The target is a twitching motility family protein from Enterobacterales.

Target sequence: MLATLHTRGAAQAVERLVDSFPAQEKDPVRNQLAGSLRAVLSQKLEVDKQEGRVALFELLINTPAVGNLIREGKTHQLPHVIQTGQQVGMLTFQQSYQQRVGEGRL

Starting binder: QDDIVTIIIAPNKKKKKKNGPPPLRIYFLDPNGDIRELEFDPEDEEETERTLRRYARPFSEEAVELALRLARRFAREEERLQ

Predicted structure:
């Protein structure tokens, strides 16, 4: 059984950008975005131990695999690609959280 | 967790410069669904950074610095590919 795709980071941002266009323009927008997108950086703030807030990041880098998913409208599959793309600089919110733990912030 | 803000970086191919890569466009998506944009010009980084900080009030300093670093990297990569 596949776990639900509930990330609200980079994949949802791509969908929101496409959704801001009229329906007949969405496929052309997906094609254009697949070729032109370079990065999607999402931030959320988490309460840290003592100092208020700390930022967590999710970073999507447009690779050929990412571009193909965007072009085909399969943005719900992006979270897995981000999770496995650390070598090209991608980062999920969960991985960012772990970095903050290592820094002693969380 | 509903306070997620997002920066999208892509070249602006409609405004191609003859001497260099197309400028990058930076889109800001806030939790309310509003989309704002600015252009990143690597030859005028100080003004771009000032505008980014003004538009990106919900963004942390780290996010702004990372976005600028990414924009500089991708502007350089666009020049190499063209």
């Amino acid at each position: 059984m596949l776990a639900t795709l509930h990330t609200r980071g980079a994949a949802q941002a791509v969908e929101r950008l496409v959704d801001s266009f009229p329906a007949q323009e969405k496929d052309p927008v997906r094609n254009q975005l697949a070729g032109s997108l370079r990065a999607v950086l999402s931030q959320k703030l988490e309460v840290d131990k003592q100092e208020g807030r700390v930022a967590l990041f999710e970073l999507l880098i447009n690779t050929p695999a990412v571009g193909n998913l965007i072009r085909e409208g399969k943005t719900h599959q992006l979270p897995h690609v981000i999770q496995t793309g650390q070598q090209v600089g991608m980062l999920t919110f969960q991985q960012s959280y772990q970095q903050r733990v290592g820094e002693g912030r969380l | 967790q509903d306070d997620i803000v997002t920066i999208i970086i892509a070249p602006n191919k409609k405004k191609k410069k003859k001497n260099g890569p197309p400028p990058l466009r930076i889109y800001f998506l806030d939790p309310n669904g509003d989309i704002r944009e600015l252009e990143f010009d690597p030859e005028d980084e100080e003004e771009t950074e000032r505008t980014l900080r003004r538009y990106a009030r919900p963004f942390s300093e780290e996010a702004v610095e990372l976005a600028l670093r990414l924009a500089r990297r991708f502007a350089r990569e666009e020049e190499r590919l063209q």

All structures and outcomes here are computed predictions, untested by experiment.

## Variant 1: Two acids

Problem: What happens when the binder takes I to E at position 7 and E to D at position 78?

Solution: Computed binding goes down, so the starting binder remains the working design. Strand position 7 keeps its backbone hydrogen bond to target L41, and helix position 78 its salt bridge to target R38. Lost packing elsewhere, against target Q43 and I61, may explain the drop.

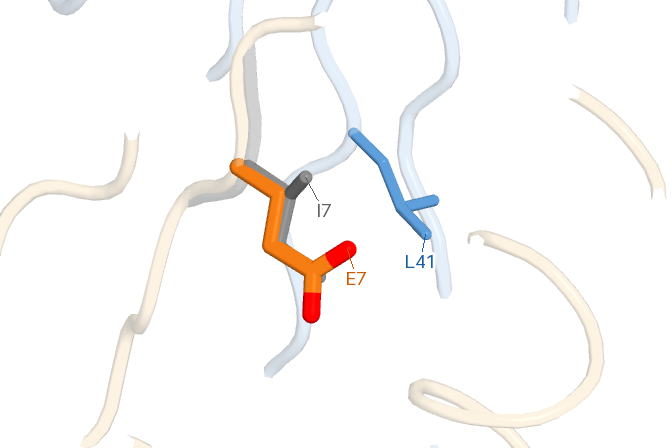
I to E at position 7 beside target L41, with the old side chain gray, the new orange and the target blue. Here and below, any dashes link polar atoms that lie close in one sampled model; the text goes by what most predictions agree on, which may be fewer bonds.

## Variant 2: Aromatics on the helix

Problem: What about E to Y at position 62 and L to W at position 70?

Solution: This ranks far worse and is discarded. Binder Y62 still touches target F57 but cannot form glutamate's salt bridge to target R100. Binder W70 reaches target I61 as well as L59, though its bulk may disturb the helix's fit.

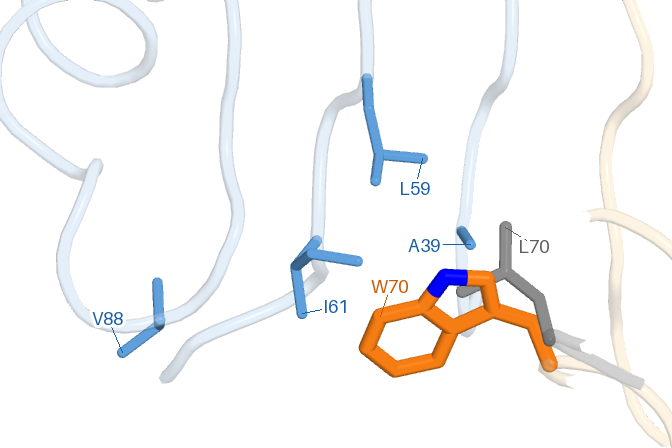
L to W at position 70, with target A39, L59, I61 and V88.

## Variant 3: A hydroxyl and a charge

Problem: How do T to V at position 6 and E to K at position 78 fare?

Solution: The predicted effect is negative, and neither is kept. Valine lacks the hydroxyl that bonded to target S42, while lysine gives up the salt bridge to target R38. Either loss could be responsible.

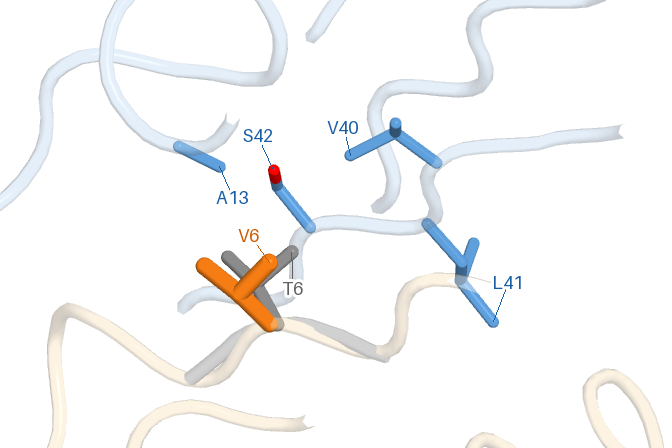
T to V at position 6, near target A13 and S42.

## Variant 4: Alanine and arginine

Problem: What follows from F to A at position 59 and E to R at position 78?

Solution: The pair is expected to hurt and is dropped. Binder loop position 59 only grazes target Q43 either way. Binder R78 sits near target R38, probably turning attraction into repulsion, and packing against target L17, Q43 and F93 also thins.

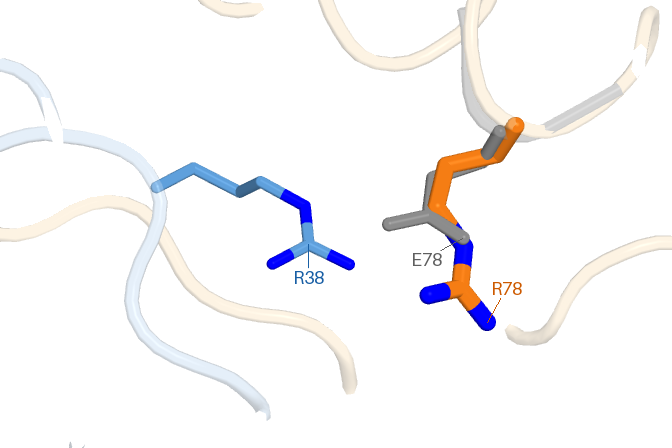
E to R at position 78, beside target R38.

## Variant 5: Strand neighbors

Problem: What do V to K at position 5 and T to S at position 6 do?

Solution: Computed binding holds level, so the working design stands. Binder K5 loses packing against target Q43 but keeps their backbone bond. Binder S6 leaves target A13 yet still bonds to target S42, suggesting that threonine's hydroxyl matters more than its methyl.

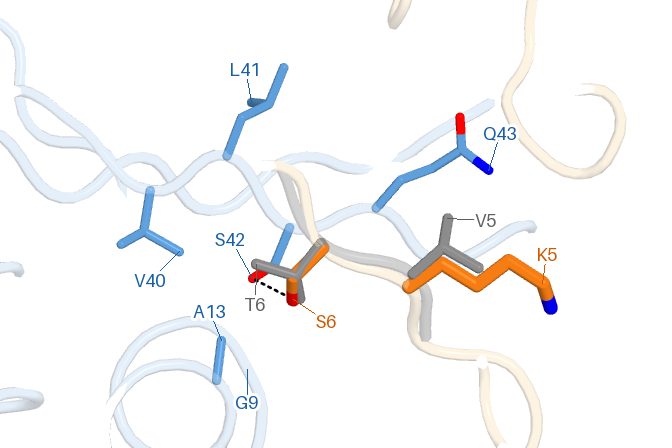
V to K at position 5 and T to S at position 6, with target A13, S42 and Q43.

## Variant 6: The lysine-rich loop

Problem: What about K to S at position 17 and P to A at position 22?

Solution: The ranking hardly moves, and neither is adopted. That fits two loop positions with no consistent hold on the target before or after.

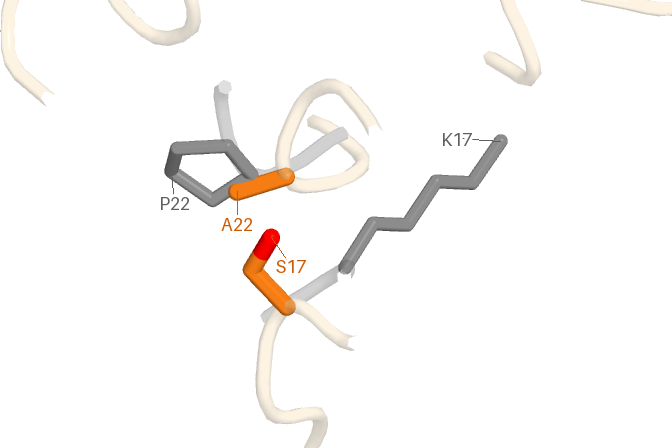
K to S at position 17 and P to A at position 22, with no target residue close enough to draw.

## Variant 7: Two hydroxyls

Problem: How do I to T at position 8 and P to S at position 58 fare?

Solution: The predicted effect is neutral, and both are set aside. Binder S58 preserves a backbone bond to target Q43. Binder T8 gives up hydrophobic packing against target L17 and V40, and the contacts do not explain why that is tolerated.

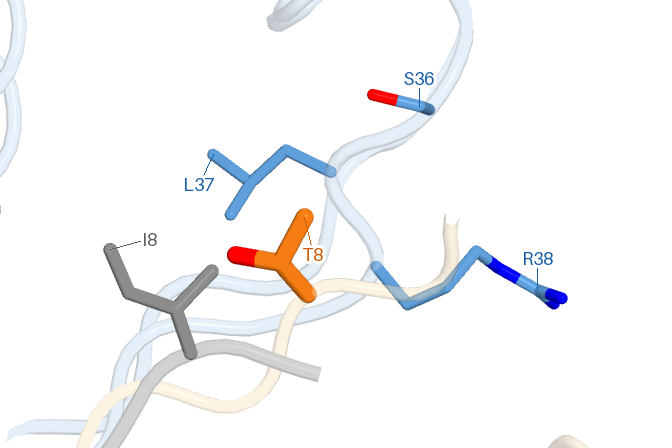
I to T at position 8 near target S36, L37 and R38, with the old binder overlaid on the new model.

## Variant 8: Two isoleucines

Problem: What comes of T to I at position 6 and L to I at position 70?

Solution: The variant ranks worse and is dropped. Binder I70 still meets target L59, but position 6 loses its bond to target S42. Binder I6 and I4 gain backbone bonds to target L41 and Q43 respectively, suggesting that the strand pairing has shifted.

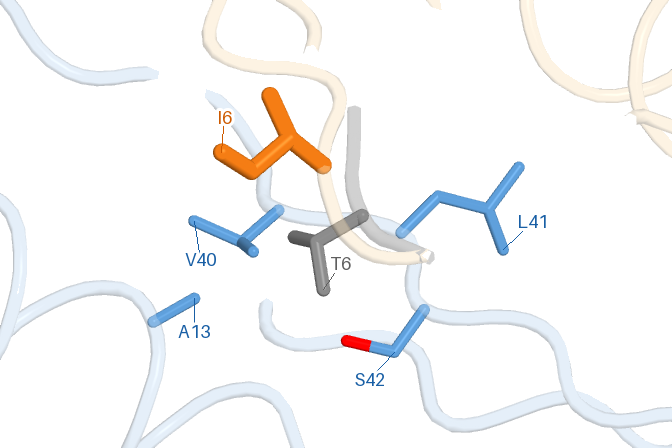
T to I at position 6, with target A13, L41 and S42.

## Variant 9: Around a glutamine

Problem: What happens with V to T at position 5 and S to H at position 60?

Solution: Computed binding goes down, so neither stays. Binder T5 trades packing for a hydrogen bond to target Q43. Binder H60 reaches target L45, R53 and A55 but loses serine's side-chain bond to Q43. That loss, or lost packing against target A13, R16 and I61, may outweigh the gains.

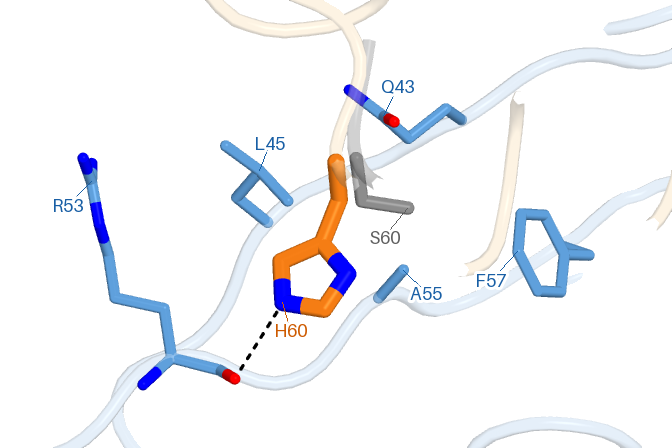
S to H at position 60, among target Q43, L45, R53 and A55.

## Variant 10: Polar groups on the helix

Problem: What about L to D at position 66 and L to N at position 70?

Solution: This comes out far behind in the prediction and is discarded. The leucines covered target L41 and L59, and now the binder cannot be placed reliably. Polar side chains probably shed their water too reluctantly to suit this greasy patch.

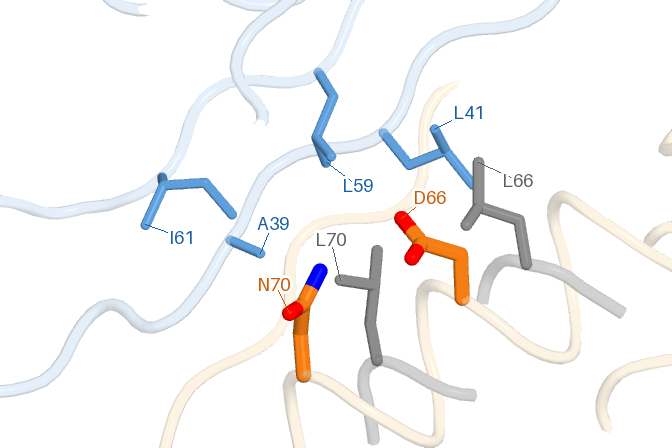
L to D at position 66 and L to N at position 70, with target L41, L59 and I61.

## Variant 11: Either end of the strand

Problem: What do D to N at position 2 and P to L at position 11 do?

Solution: Computed binding goes up, and both enter the working design. Binder N2 merely brushes target L5. Binder L11 keeps proline's contact with target R38 and adds a backbone bond to target S36. Leucine has the backbone NH that proline lacks, so extended strand pairing is the likelier cause. New packing also appears, including binder Y27 against target L17.

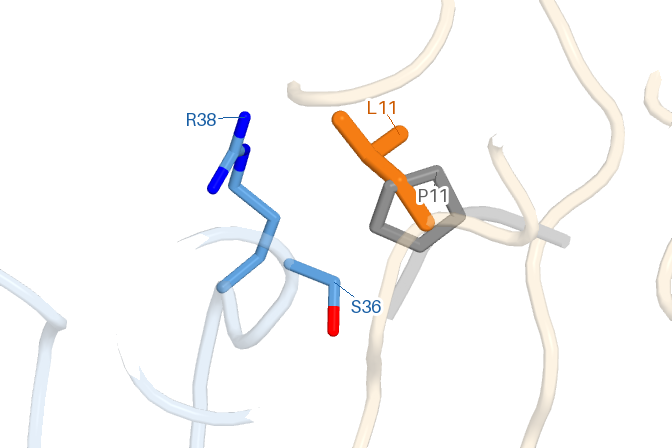
P to L at position 11, beside target S36 and R38.

## Variant 12: Smaller loop residues

Problem: How do K to G at position 14 and F to L at position 59 fare?

Solution: They rank about level with the new working design and are left out. Binder position 14 makes no lasting contact either way, and L59 loosens the packing against target Q43 at little apparent cost.

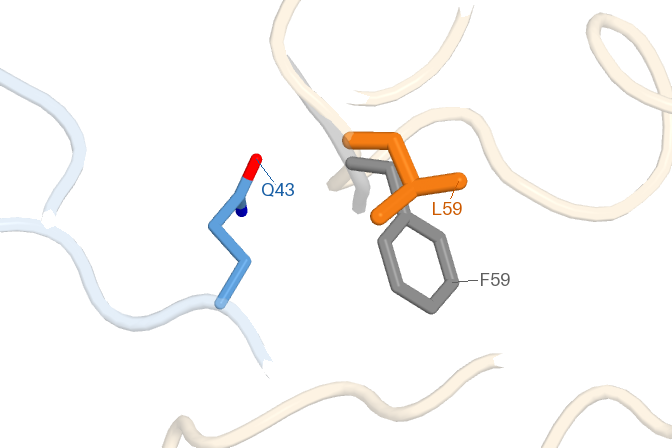
F to L at position 59, beside target Q43.

## Variant 13: Size on two strands

Problem: What follows from I to A at position 7 and L to Y at position 29?

Solution: The prediction is essentially unchanged, as is the working design. Binder A7 still bonds to target L41 through its backbone, which needs no large side chain. Binder Y29 retains target R16 but loses A13, while gains and losses elsewhere may cancel.

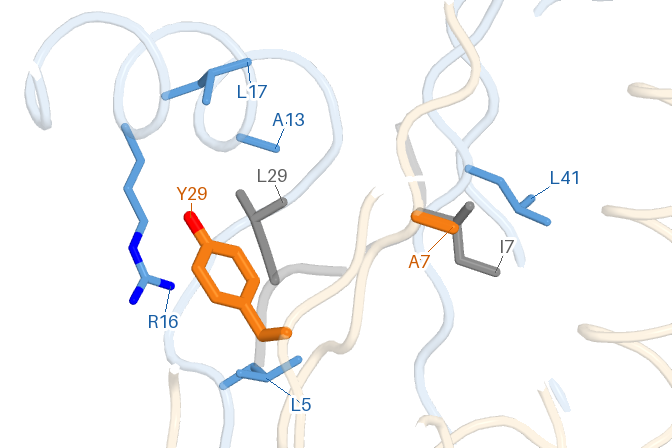
I to A at position 7 and L to Y at position 29, with target A13, R16 and L41.

## Variant 14: Branching and flexibility

Problem: What about L to I at position 29 and P to G at position 58?

Solution: The predicted effect is positive, and both are carried forward. Binder I29 keeps target A13 and R16, and G58 the backbone bond to target Q43. Nearby, binder G33 replaces D30 in bonding to target R16, which binder I35 now also touches. This rearrangement may help, though neither edit is tested alone.

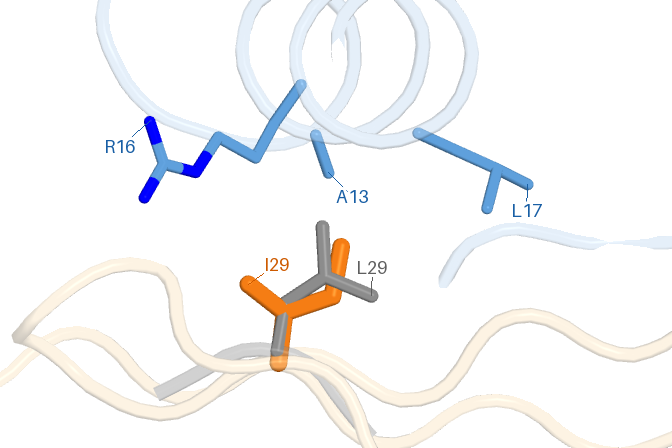
L to I at position 29, with target A13, R16 and L17.

## Variant 15: Moving a ring

Problem: What comes of E to Y at position 62 and F to L at position 74?

Solution: The pair ranks worse and is dropped. Binder Y62 again forfeits the salt bridge to target R100, and the smaller L74 holds target R38 but loses A39. Either could loosen the helix.

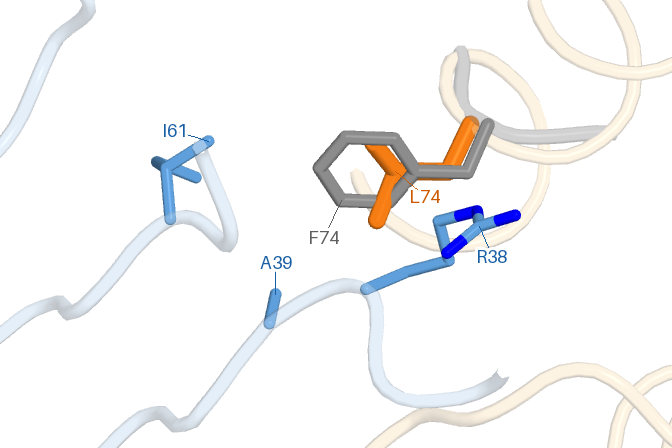
F to L at position 74, near target R38, A39 and I61.

## Variant 16: Small trims

Problem: What do Y to F at position 27 and E to D at position 62 do?

Solution: Computed binding stays about even, and neither is kept. Binder F27 still rests against target L17. The shorter D62 keeps target F57 but loses the R100 salt bridge, so that loss alone probably does not explain the Y62 variants.

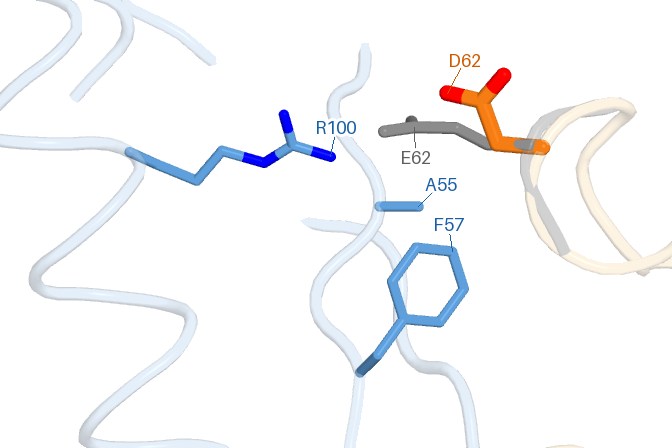
E to D at position 62, with target A55, F57 and R100.

## Variant 17: Polar loop swaps

Problem: How do N to E at position 32 and S to T at position 60 fare?

Solution: The prediction is roughly a tie, so the working design stands. Binder position 32 has no stable target partner. Threonine at 60, unlike histidine, preserves both bonds to target Q43, consistent with a preference for a small hydroxyl side chain.

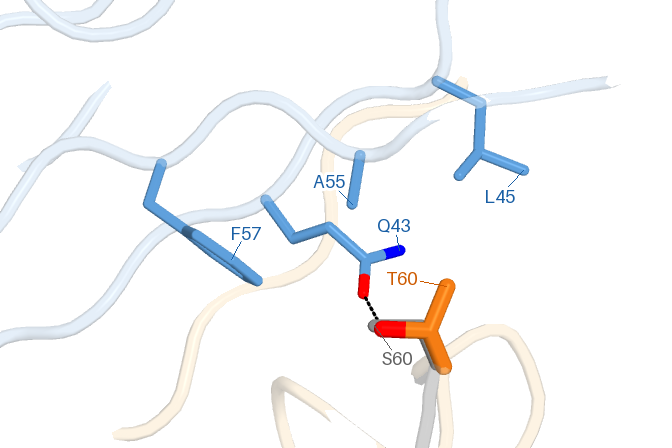
S to T at position 60, near target Q43, L45 and A55.

## Variant 18: Charges near arginines

Problem: What happens with K to T at position 13 and G to D at position 33?

Solution: The ranking is much the same, and neither is adopted. Binder T13 removes a positive charge near target R38 but swaps contacts with target G35 and S36 for a bond to Q32. Binder D33 adds a salt bridge to target R8. These trades may balance out.

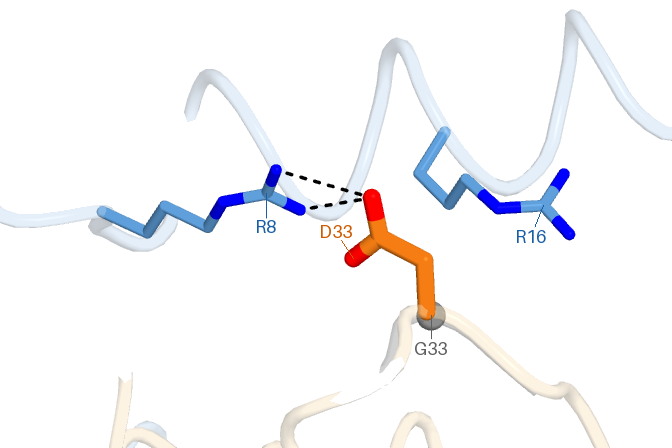
G to D at position 33, beside target R8 and R16.

## Variant 19: An amide and a ring

Problem: What about I to N at position 4 and I to F at position 9?

Solution: The predicted effect is neutral, and both are left out. Binder N4 exchanges packing against target F93 for a bond to the backbone of target R8. Binder F9 keeps its backbone bonds to target R38 and A39 and adds packing against A39.

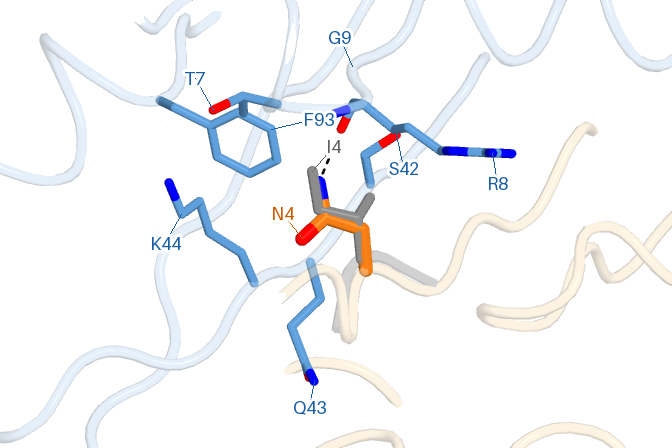
I to N at position 4, with target R8, K44 and F93.

## What the predictions favor

The best design is variant 14, which ranks far better than the start. It carries D to N at position 2, P to L at position 11, L to I at position 29 and P to G at position 58.

Final binder: QNDIVTIIIALNKKKKKKNGPPPLRIYFIDPNGDIRELEFDPEDEEETERTLRRYARGFSEEAVELALRLARRFAREEERLQ

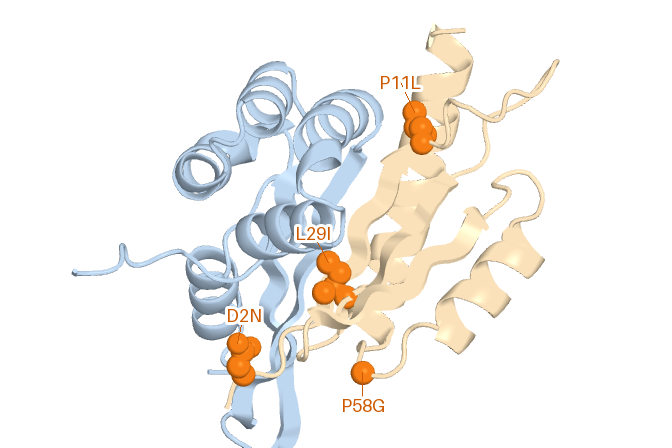
The final complex, with the target pale blue, the binder pale orange and side chains that differ from the start as orange spheres.

The predictions favor a binder strand whose positions 5, 7, 9 and 11 pair with the target backbone from Q43 to S36. Because edits came in pairs, side-chain preferences are inferences: leucine over proline at 11, and small hydroxyl residues at 6 and 60 for target S42 and Q43. Hydrophobic binder residues at 8, 27, 29 and 35 cover target A13, R16 and L17, with some room for substitution.

On the binder helix, the predictions favor leucines at 66 and 70 against target L41 and L59, with phenylalanine at 74 and glutamate at 78 beside target R38. They argue against polar replacements for those leucines, bulky rings at 60, 62 or 70, an acid at 7, and a positive charge at 78.